Interviewer: The target is an acyl-CoA thioesterase from an unclassified Psychrobacter, or possibly one domain of it: MPDYVEGEYEAMLVASSCQYFKPVTHPDTLWIGVRVKKIGNASLIHEYTYYSTVLNTIVAKGESVLVYLDKASGQKKNIDDSKKAAITAFESVN

The starting design is an 88-residue minibinder: SRQFAIMLHMIMQLLAQIAAEHPEVRQEPQITLTSPDSVDLRLRLRRGDREAEVNIDGIVLSGEDPEADRRALEAIRAEVERAIAEIS

Backbone model:
Amino acid sequence: MPDYVEGEYEAMLVASSCQYFKPVTHPDTLWIGVRVKKIGNASLIHEYTYYSTVLNTIVAKGESVLVYLDKASGQKKNIDDSKKAAITAFESVN
Amino acid sequence: SRQFAIMLHMIMQLLAQIAAEHPEVRQEPQITLTSPDSVDLRLRLRRGDREAEVNIDGIVLSGEDPEADRRALEAIRAEVERAIAEIS
């Protein structure tokens, strides 16, 4: 298990937000859509869409901003080409 | 409810970190609010043609006990990472 181990990377969450359009009460099941909104040199922005199965509508949207850090040094680490390719491939299927 | 928003926020922050660390894995989360204080997580994970499912019932994250919350989140992470390894 050579290359993934030591997690050459860890992702640090540096910002997150969620805006609710409607209140959610129990019982309810939220289906959550996740997509990459933006990919930077050492950062990634996810966008979330929350769908209530009880209300049958989108009830919230959110974002998370992540920065990649080298585990050993704690310094920002640029996303390598293979990881960028994986993120790009994920978005084209969606 | 405010409690649900807190729990949802904590779970989604964890899943965001995992997603960034495993970009080849698509996450399809469903979160069920079963009571004012607990949620169930059903997470489908896909990597190409391979898939796995993580089901964790009775998640309680208070937002008021950092040690208990950290332990609960670590348990969730372990389950998700194990399932990712299955499709890697």

What does the site look like?

Designer: The binder's first helix lies across target strand residues, including Y20, Y50 and L66. Its first strand forms backbone hydrogen bonds with the target's D28, L30 and I32, and the connecting loop reaches a target helix at I87. All the structures and binding outcomes here are computed, not measured.

Interviewer: The first round is L to M at position 8 of the binder. What happens?

Designer: By the model, the design is about as likely to bind as before. Both side chains rest against the target's Y50 from the first helix, so one flexible hydrophobic residue seems to stand in for another. The starting design remains the parent.

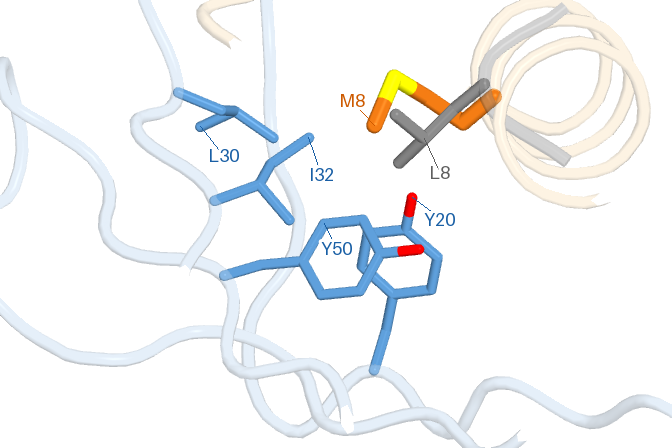
L to M at position 8 beside target Y20, L30, I32 and Y50, with the old side chain gray, the new one orange and target residues blue. In every panel, a dashed line is a polar contact in that particular model; the text goes by what most predictions agree on, which may be fewer bonds.

Interviewer: What about Q to H at position 13?

Designer: The predicted chance of binding holds steady. In the first helix, glutamine touches the target's L13 and hydrogen-bonds to its S16. Histidine keeps only the L13 contact, which suggests that bond is dispensable. The parent keeps glutamine.

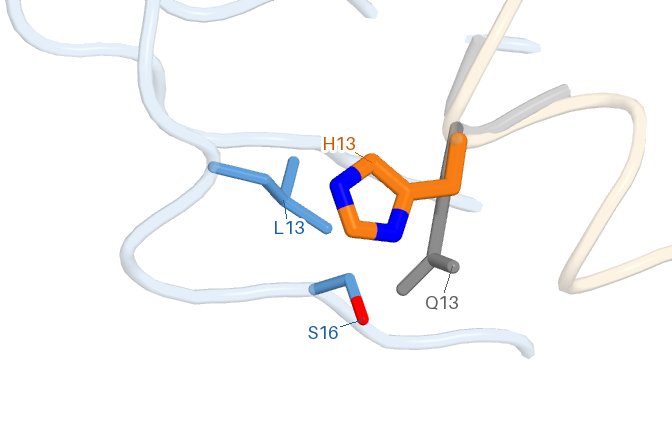
Q to H at position 13, with target L13 and S16.

Interviewer: And R to E at position 26?

Designer: The model finds binding neither more nor less likely. Arginine, on the first strand, lies against the target's F90 and N94, while glutamate only grazes N94. Even reversing the charge has little apparent cost here, but the edit is not kept.

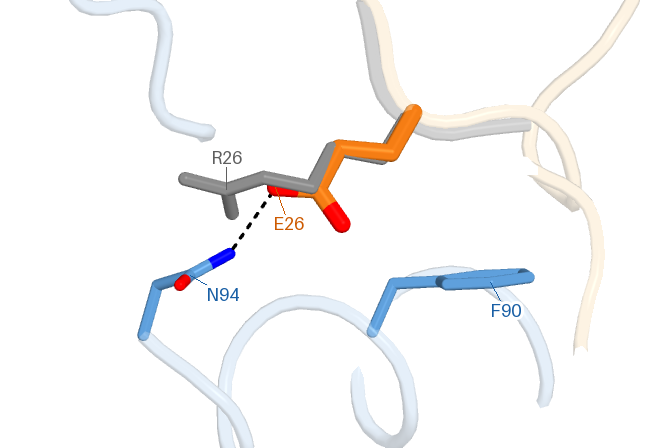
R to E at position 26, with target F90 and N94.

Interviewer: How does R to V at position 26 fare?

Designer: It is about as likely to bind as the parent, by the model. Valine retains the target's F90 and gives up N94. With such different side chains tolerated, this parent probably depends little on the position. Arginine stays.

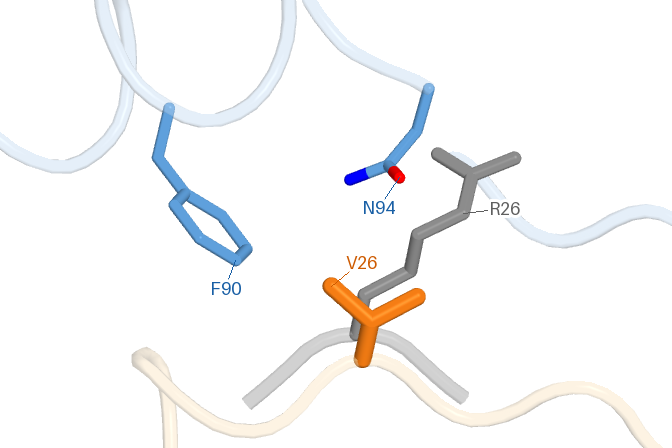
R to V at position 26, with target F90 and N94.

Interviewer: What comes of L to Y at position 33?

Designer: There is no real change in the predicted likelihood of binding. Leucine, on the first strand, meets the target's T25 and H26 and makes a backbone hydrogen bond with D28. Tyrosine does all that and also reaches the target's V24. The ring fits without evident benefit, so leucine remains.

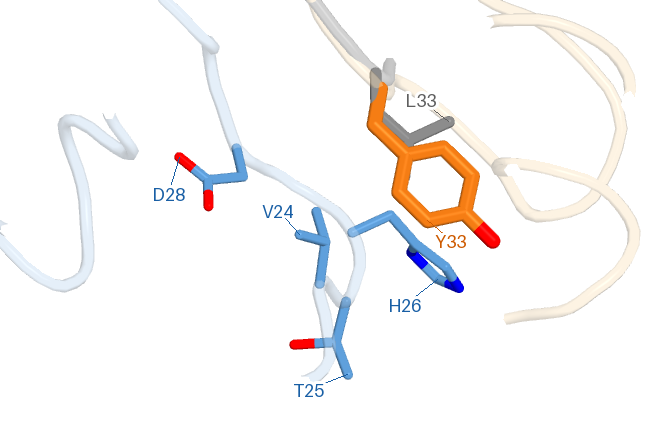
L to Y at position 33, with target V24, T25, H26 and D28.

Interviewer: Next is E to D at position 24.

Designer: The modelled odds of binding stay level. This loop glutamate has no consistent partner on the target, and aspartate touches the target's P2. Shortening the side chain while keeping its charge seems to matter little, and the parent is unchanged.

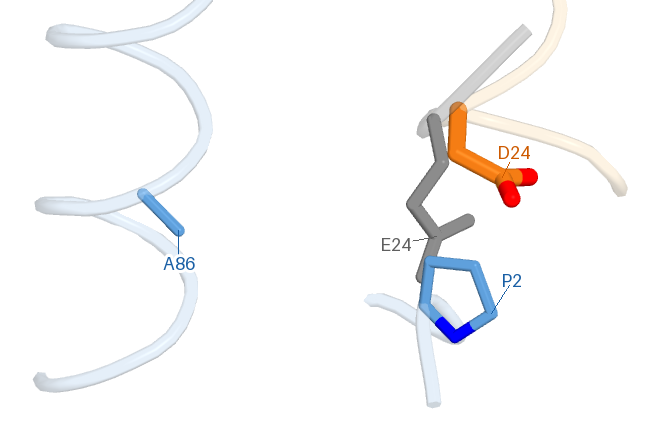
E to D at position 24, with target P2 and A86.

Interviewer: What does I to Q at position 31 do?

Designer: It makes the design less likely to bind, by the model. Like isoleucine, glutamine forms a backbone hydrogen bond with the target's L30 and touches its I32. But the binder's helix contacts shift: F4 leaves the target's V24 and L30 for T25 and H26, and L8 trades Y50 for Y20. Isoleucine is hydrophobic, branched and well suited to a strand, so it may support this region better than a polar amide. It stays.

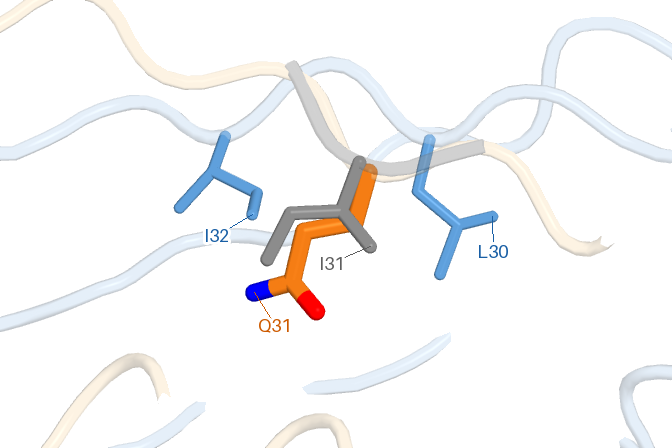
I to Q at position 31, with target L30 and I32.

Interviewer: And P to R at position 36?

Designer: Binding is predicted to be about equally likely. The loop proline sits against the target's H26, which arginine merely brushes. That contact seems to contribute little, and the edit is set aside.

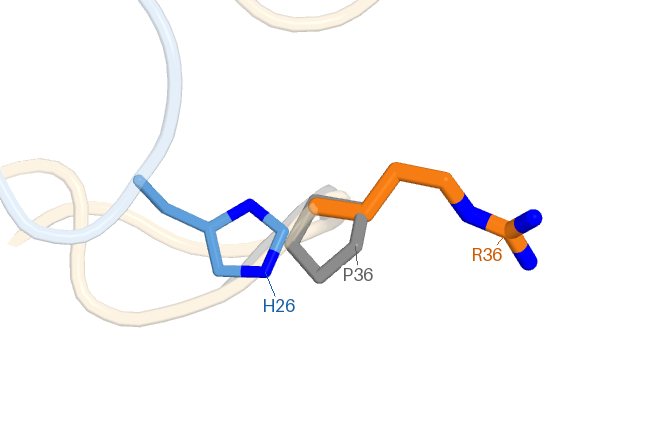
P to R at position 36, with target H26.

Interviewer: What about P to K at position 36?

Designer: By the model, the chance of binding is essentially unchanged. Lysine also loosens proline's contact with the target's H26. Both long, positive side chains are tolerated, perhaps because they can face solvent. The parent retains proline.

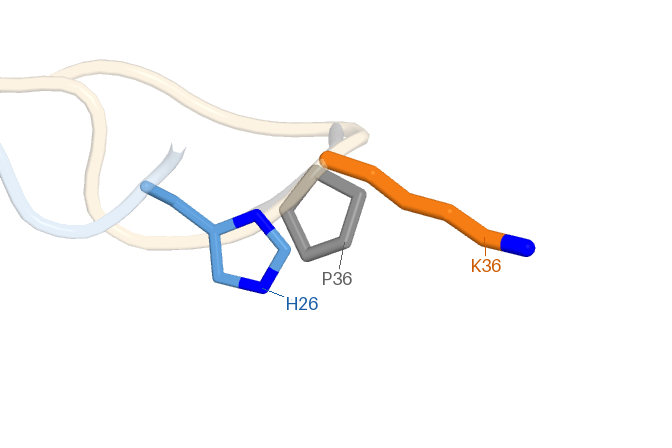
P to K at position 36, with target H26.

Interviewer: How about F to H at position 4?

Designer: That design is more likely to bind, by the model. Near the start of the first helix, phenylalanine lies against the target's V24 and L30, whereas histidine lies against T25 and H26. The binder's L8 now reaches L30 and its L33 reaches V24, although its M12 loses the target's Y50. A smaller side chain may let these neighbours settle into the space phenylalanine occupied. This becomes the parent.

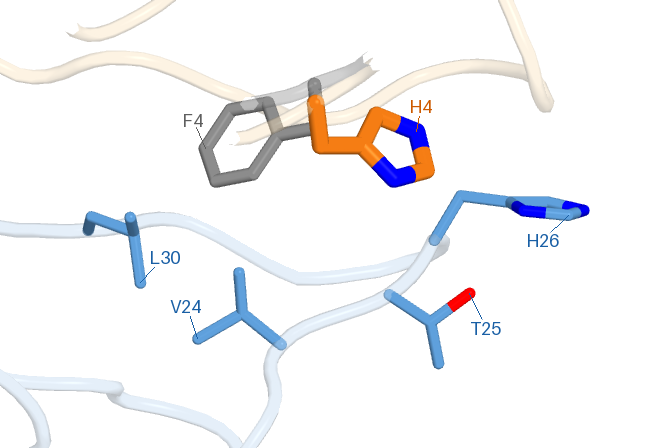
F to H at position 4, with target V24, T25, H26 and L30.

Interviewer: What happens with A to I at position 20?

Designer: The model makes it less likely to bind. Alanine, late in the first helix, nestles against the target's L66 and Y68, with a backbone hydrogen bond to Y68. Isoleucine keeps these and adds the target's A11 and L44. However, the binder's Q17 loses L66, and its E21 loses a hydrogen bond to the A11 backbone. The added bulk probably nudges the helix out of place, so alanine stays.

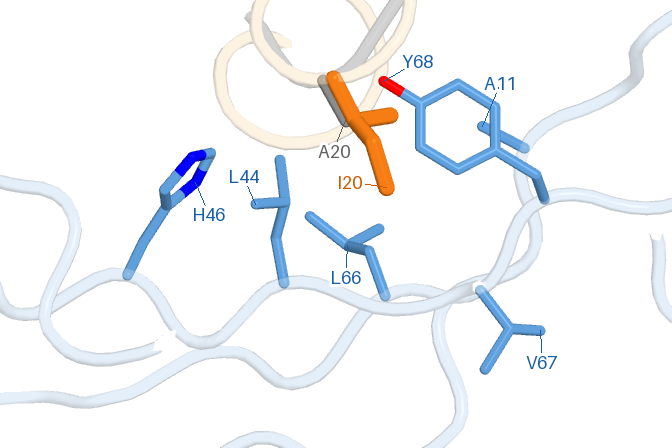
A to I at position 20, with target A11, L44, H46, L66, V67 and Y68.

Interviewer: And P to V at position 23?

Designer: The predicted prospects for binding hardly move. Both residues touch the target's K83 and I87 from the loop, so a compact nonpolar side chain appears sufficient, with or without proline's ring. The edit is not carried forward.

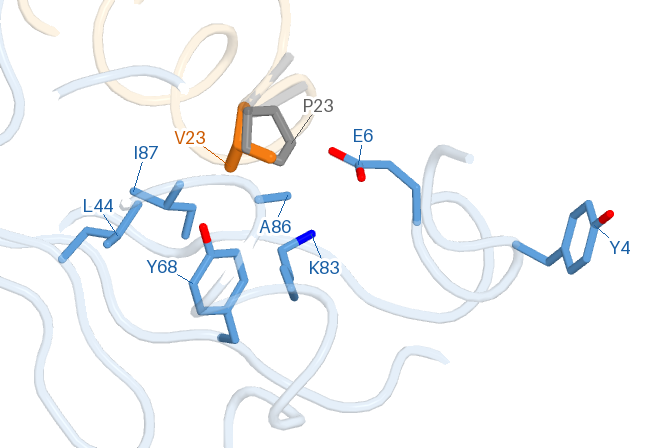
P to V at position 23, with target residues including K83, A86 and I87.

Interviewer: What about A to S at position 16?

Designer: It is no more or less likely to bind, by the model. In this parent, the helix alanine only skims the target's H46, Y48, S64 and L66. Serine sits against Y48 and hydrogen-bonds to it and H46. Those bonds may just repay the cost of taking a hydroxyl out of water. Alanine remains.

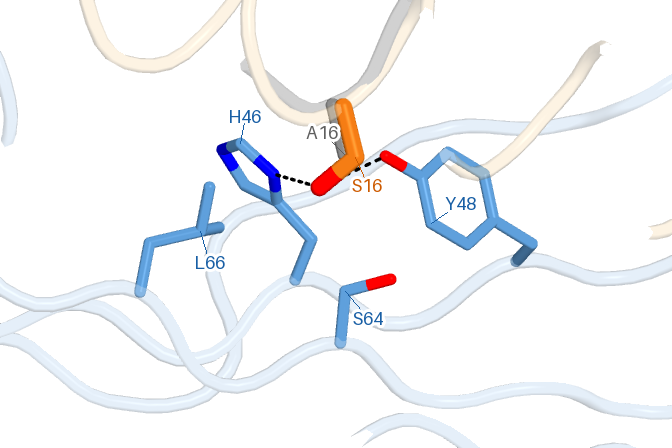
A to S at position 16, with target H46, Y48, S64 and L66.

Interviewer: How does Q to E at position 30 turn out?

Designer: Binding looks about as likely to the model. Both strand residues lie along the target's W31, so their similar shape may matter more than their charge. The parent keeps glutamine.

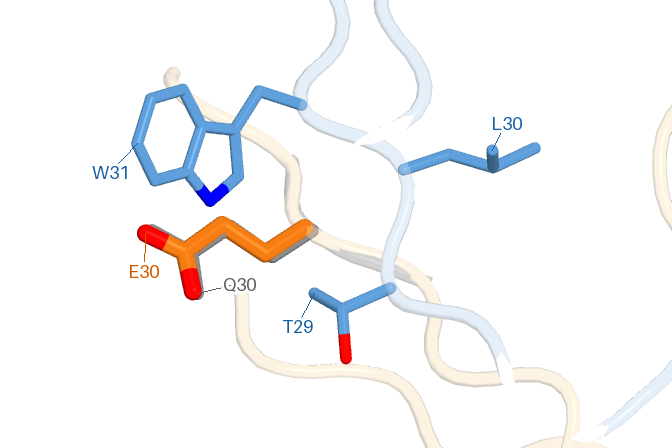
Q to E at position 30, with target T29, L30 and W31.

Interviewer: And R to A at position 47?

Designer: The computed likelihood of binding is much the same. This arginine, on the second strand, has only a glancing contact with the target's M1, and alanine has no lasting contact. The position looks peripheral, and the edit is dropped.

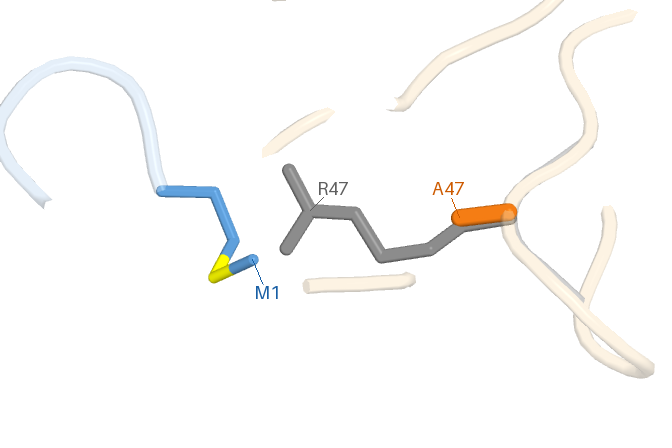
R to A at position 47, with target M1.

Interviewer: What does H to I at position 4 give?

Designer: A design about as likely to bind as its parent, by the model. Isoleucine keeps the target's T25 but not H26, while the binder's L33 exchanges the target's V24 and T25 for L30. So the earlier gain probably does not require histidine's polarity, and being smaller than phenylalanine fits both results. Histidine stays.

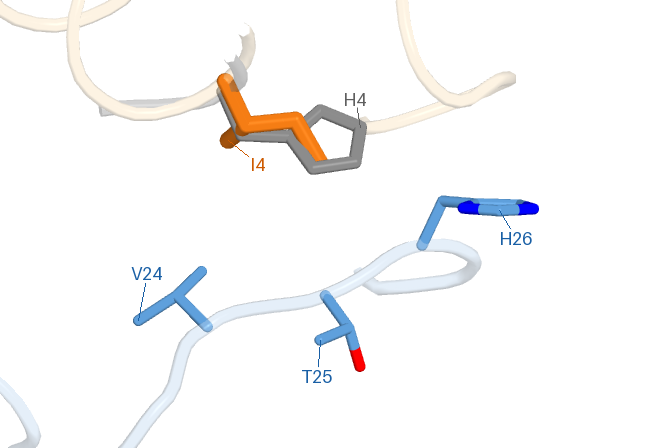
H to I at position 4, with target V24, T25 and H26.

Interviewer: What about E to L at position 24?

Designer: By the model, this one is more likely to bind. In this parent, the loop glutamate touches the target's A86 and lies near its E6, another negative charge. Leucine removes that pairing and covers A86, I87 and F90, a hydrophobic patch on the target helix. The binder's R26 also gains a salt bridge with the target's E91 and a hydrogen bond to the V34 backbone. Packing, reduced repulsion and the arginine's new bonds could all contribute, which fits the lack of gain from aspartate. This is the new parent.

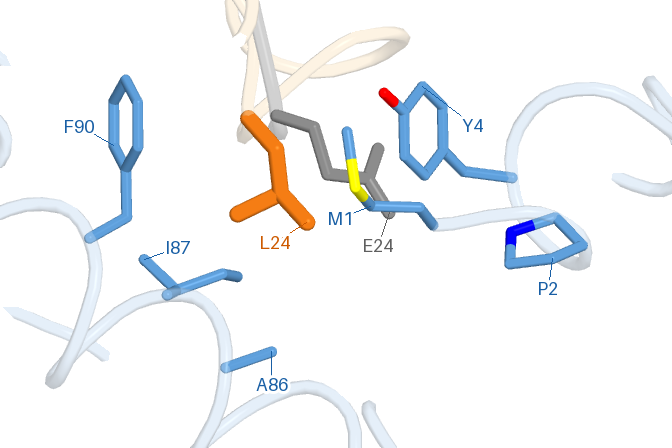
E to L at position 24, with target M1, P2, Y4, A86, I87 and F90.

Interviewer: And I to R at position 31?

Designer: The design is far less likely to bind, by the model. Isoleucine's backbone hydrogen bond to the target's L30 and its contact with I32 both disappear, and arginine meets the target's T29 and W31 instead. The helix shifts too, with the binder's H4 losing the target's T25 and its A20 losing L66. As with glutamine, a polar side chain seems ill suited to this hydrophobic spot, and a long, charged one apparently upsets the strand pairing itself. Isoleucine is retained.

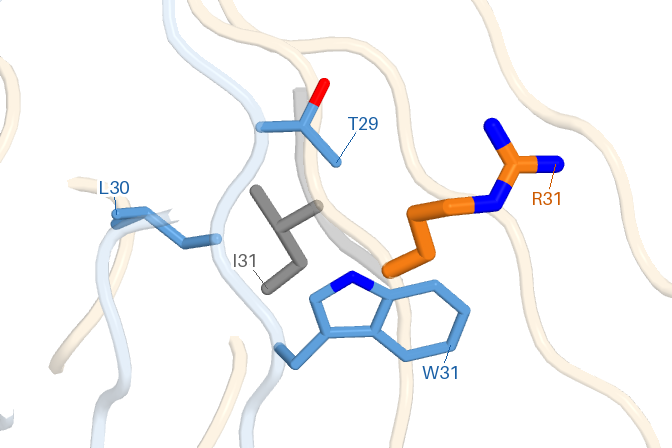
I to R at position 31, with the old binder laid onto the new pose and target T29, L30 and W31 drawn.

Interviewer: Which design comes out best overall?

Designer: The one carrying F to H at position 4 and E to L at position 24. By the model, it is far more likely to bind than the starting design, and its interface is predicted with confidence. Its sequence is: SRQHAIMLHMIMQLLAQIAAEHPLVRQEPQITLTSPDSVDLRLRLRRGDREAEVNIDGIVLSGEDPEADRRALEAIRAEVERAIAEIS

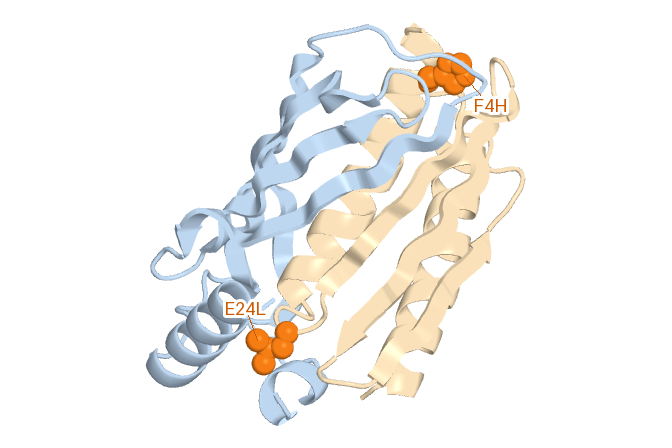
The whole final complex, with the target pale blue, the binder pale orange and the side chains that differ from the start as orange spheres.

Interviewer: So what does this target want from a binder?

Designer: The predictions favor a strand paired to the target's backbone through binder positions 29, 31 and 33, with hydrophobic isoleucine at 31 against the target's I32. Alongside it, the helix offers nonpolar side chains at 8 and 12 to the target's L30, I32, Y48 and Y50. Position 4 does better with histidine or isoleucine than phenylalanine, and position 20 suits a small alanine against the target's L66 and Y68. In the loop, leucine at 24 is favored over an acidic residue for covering the target's A86, I87 and F90.

Positions 13, 16, 23, 30, 36 and 47 tolerate the replacements tried. So does 26, though its edits precede the arginine's salt bridge. The predictions argue against added bulk at 20 and against polar or charged side chains at 31, and they show that extra contacts alone need not make binding more likely.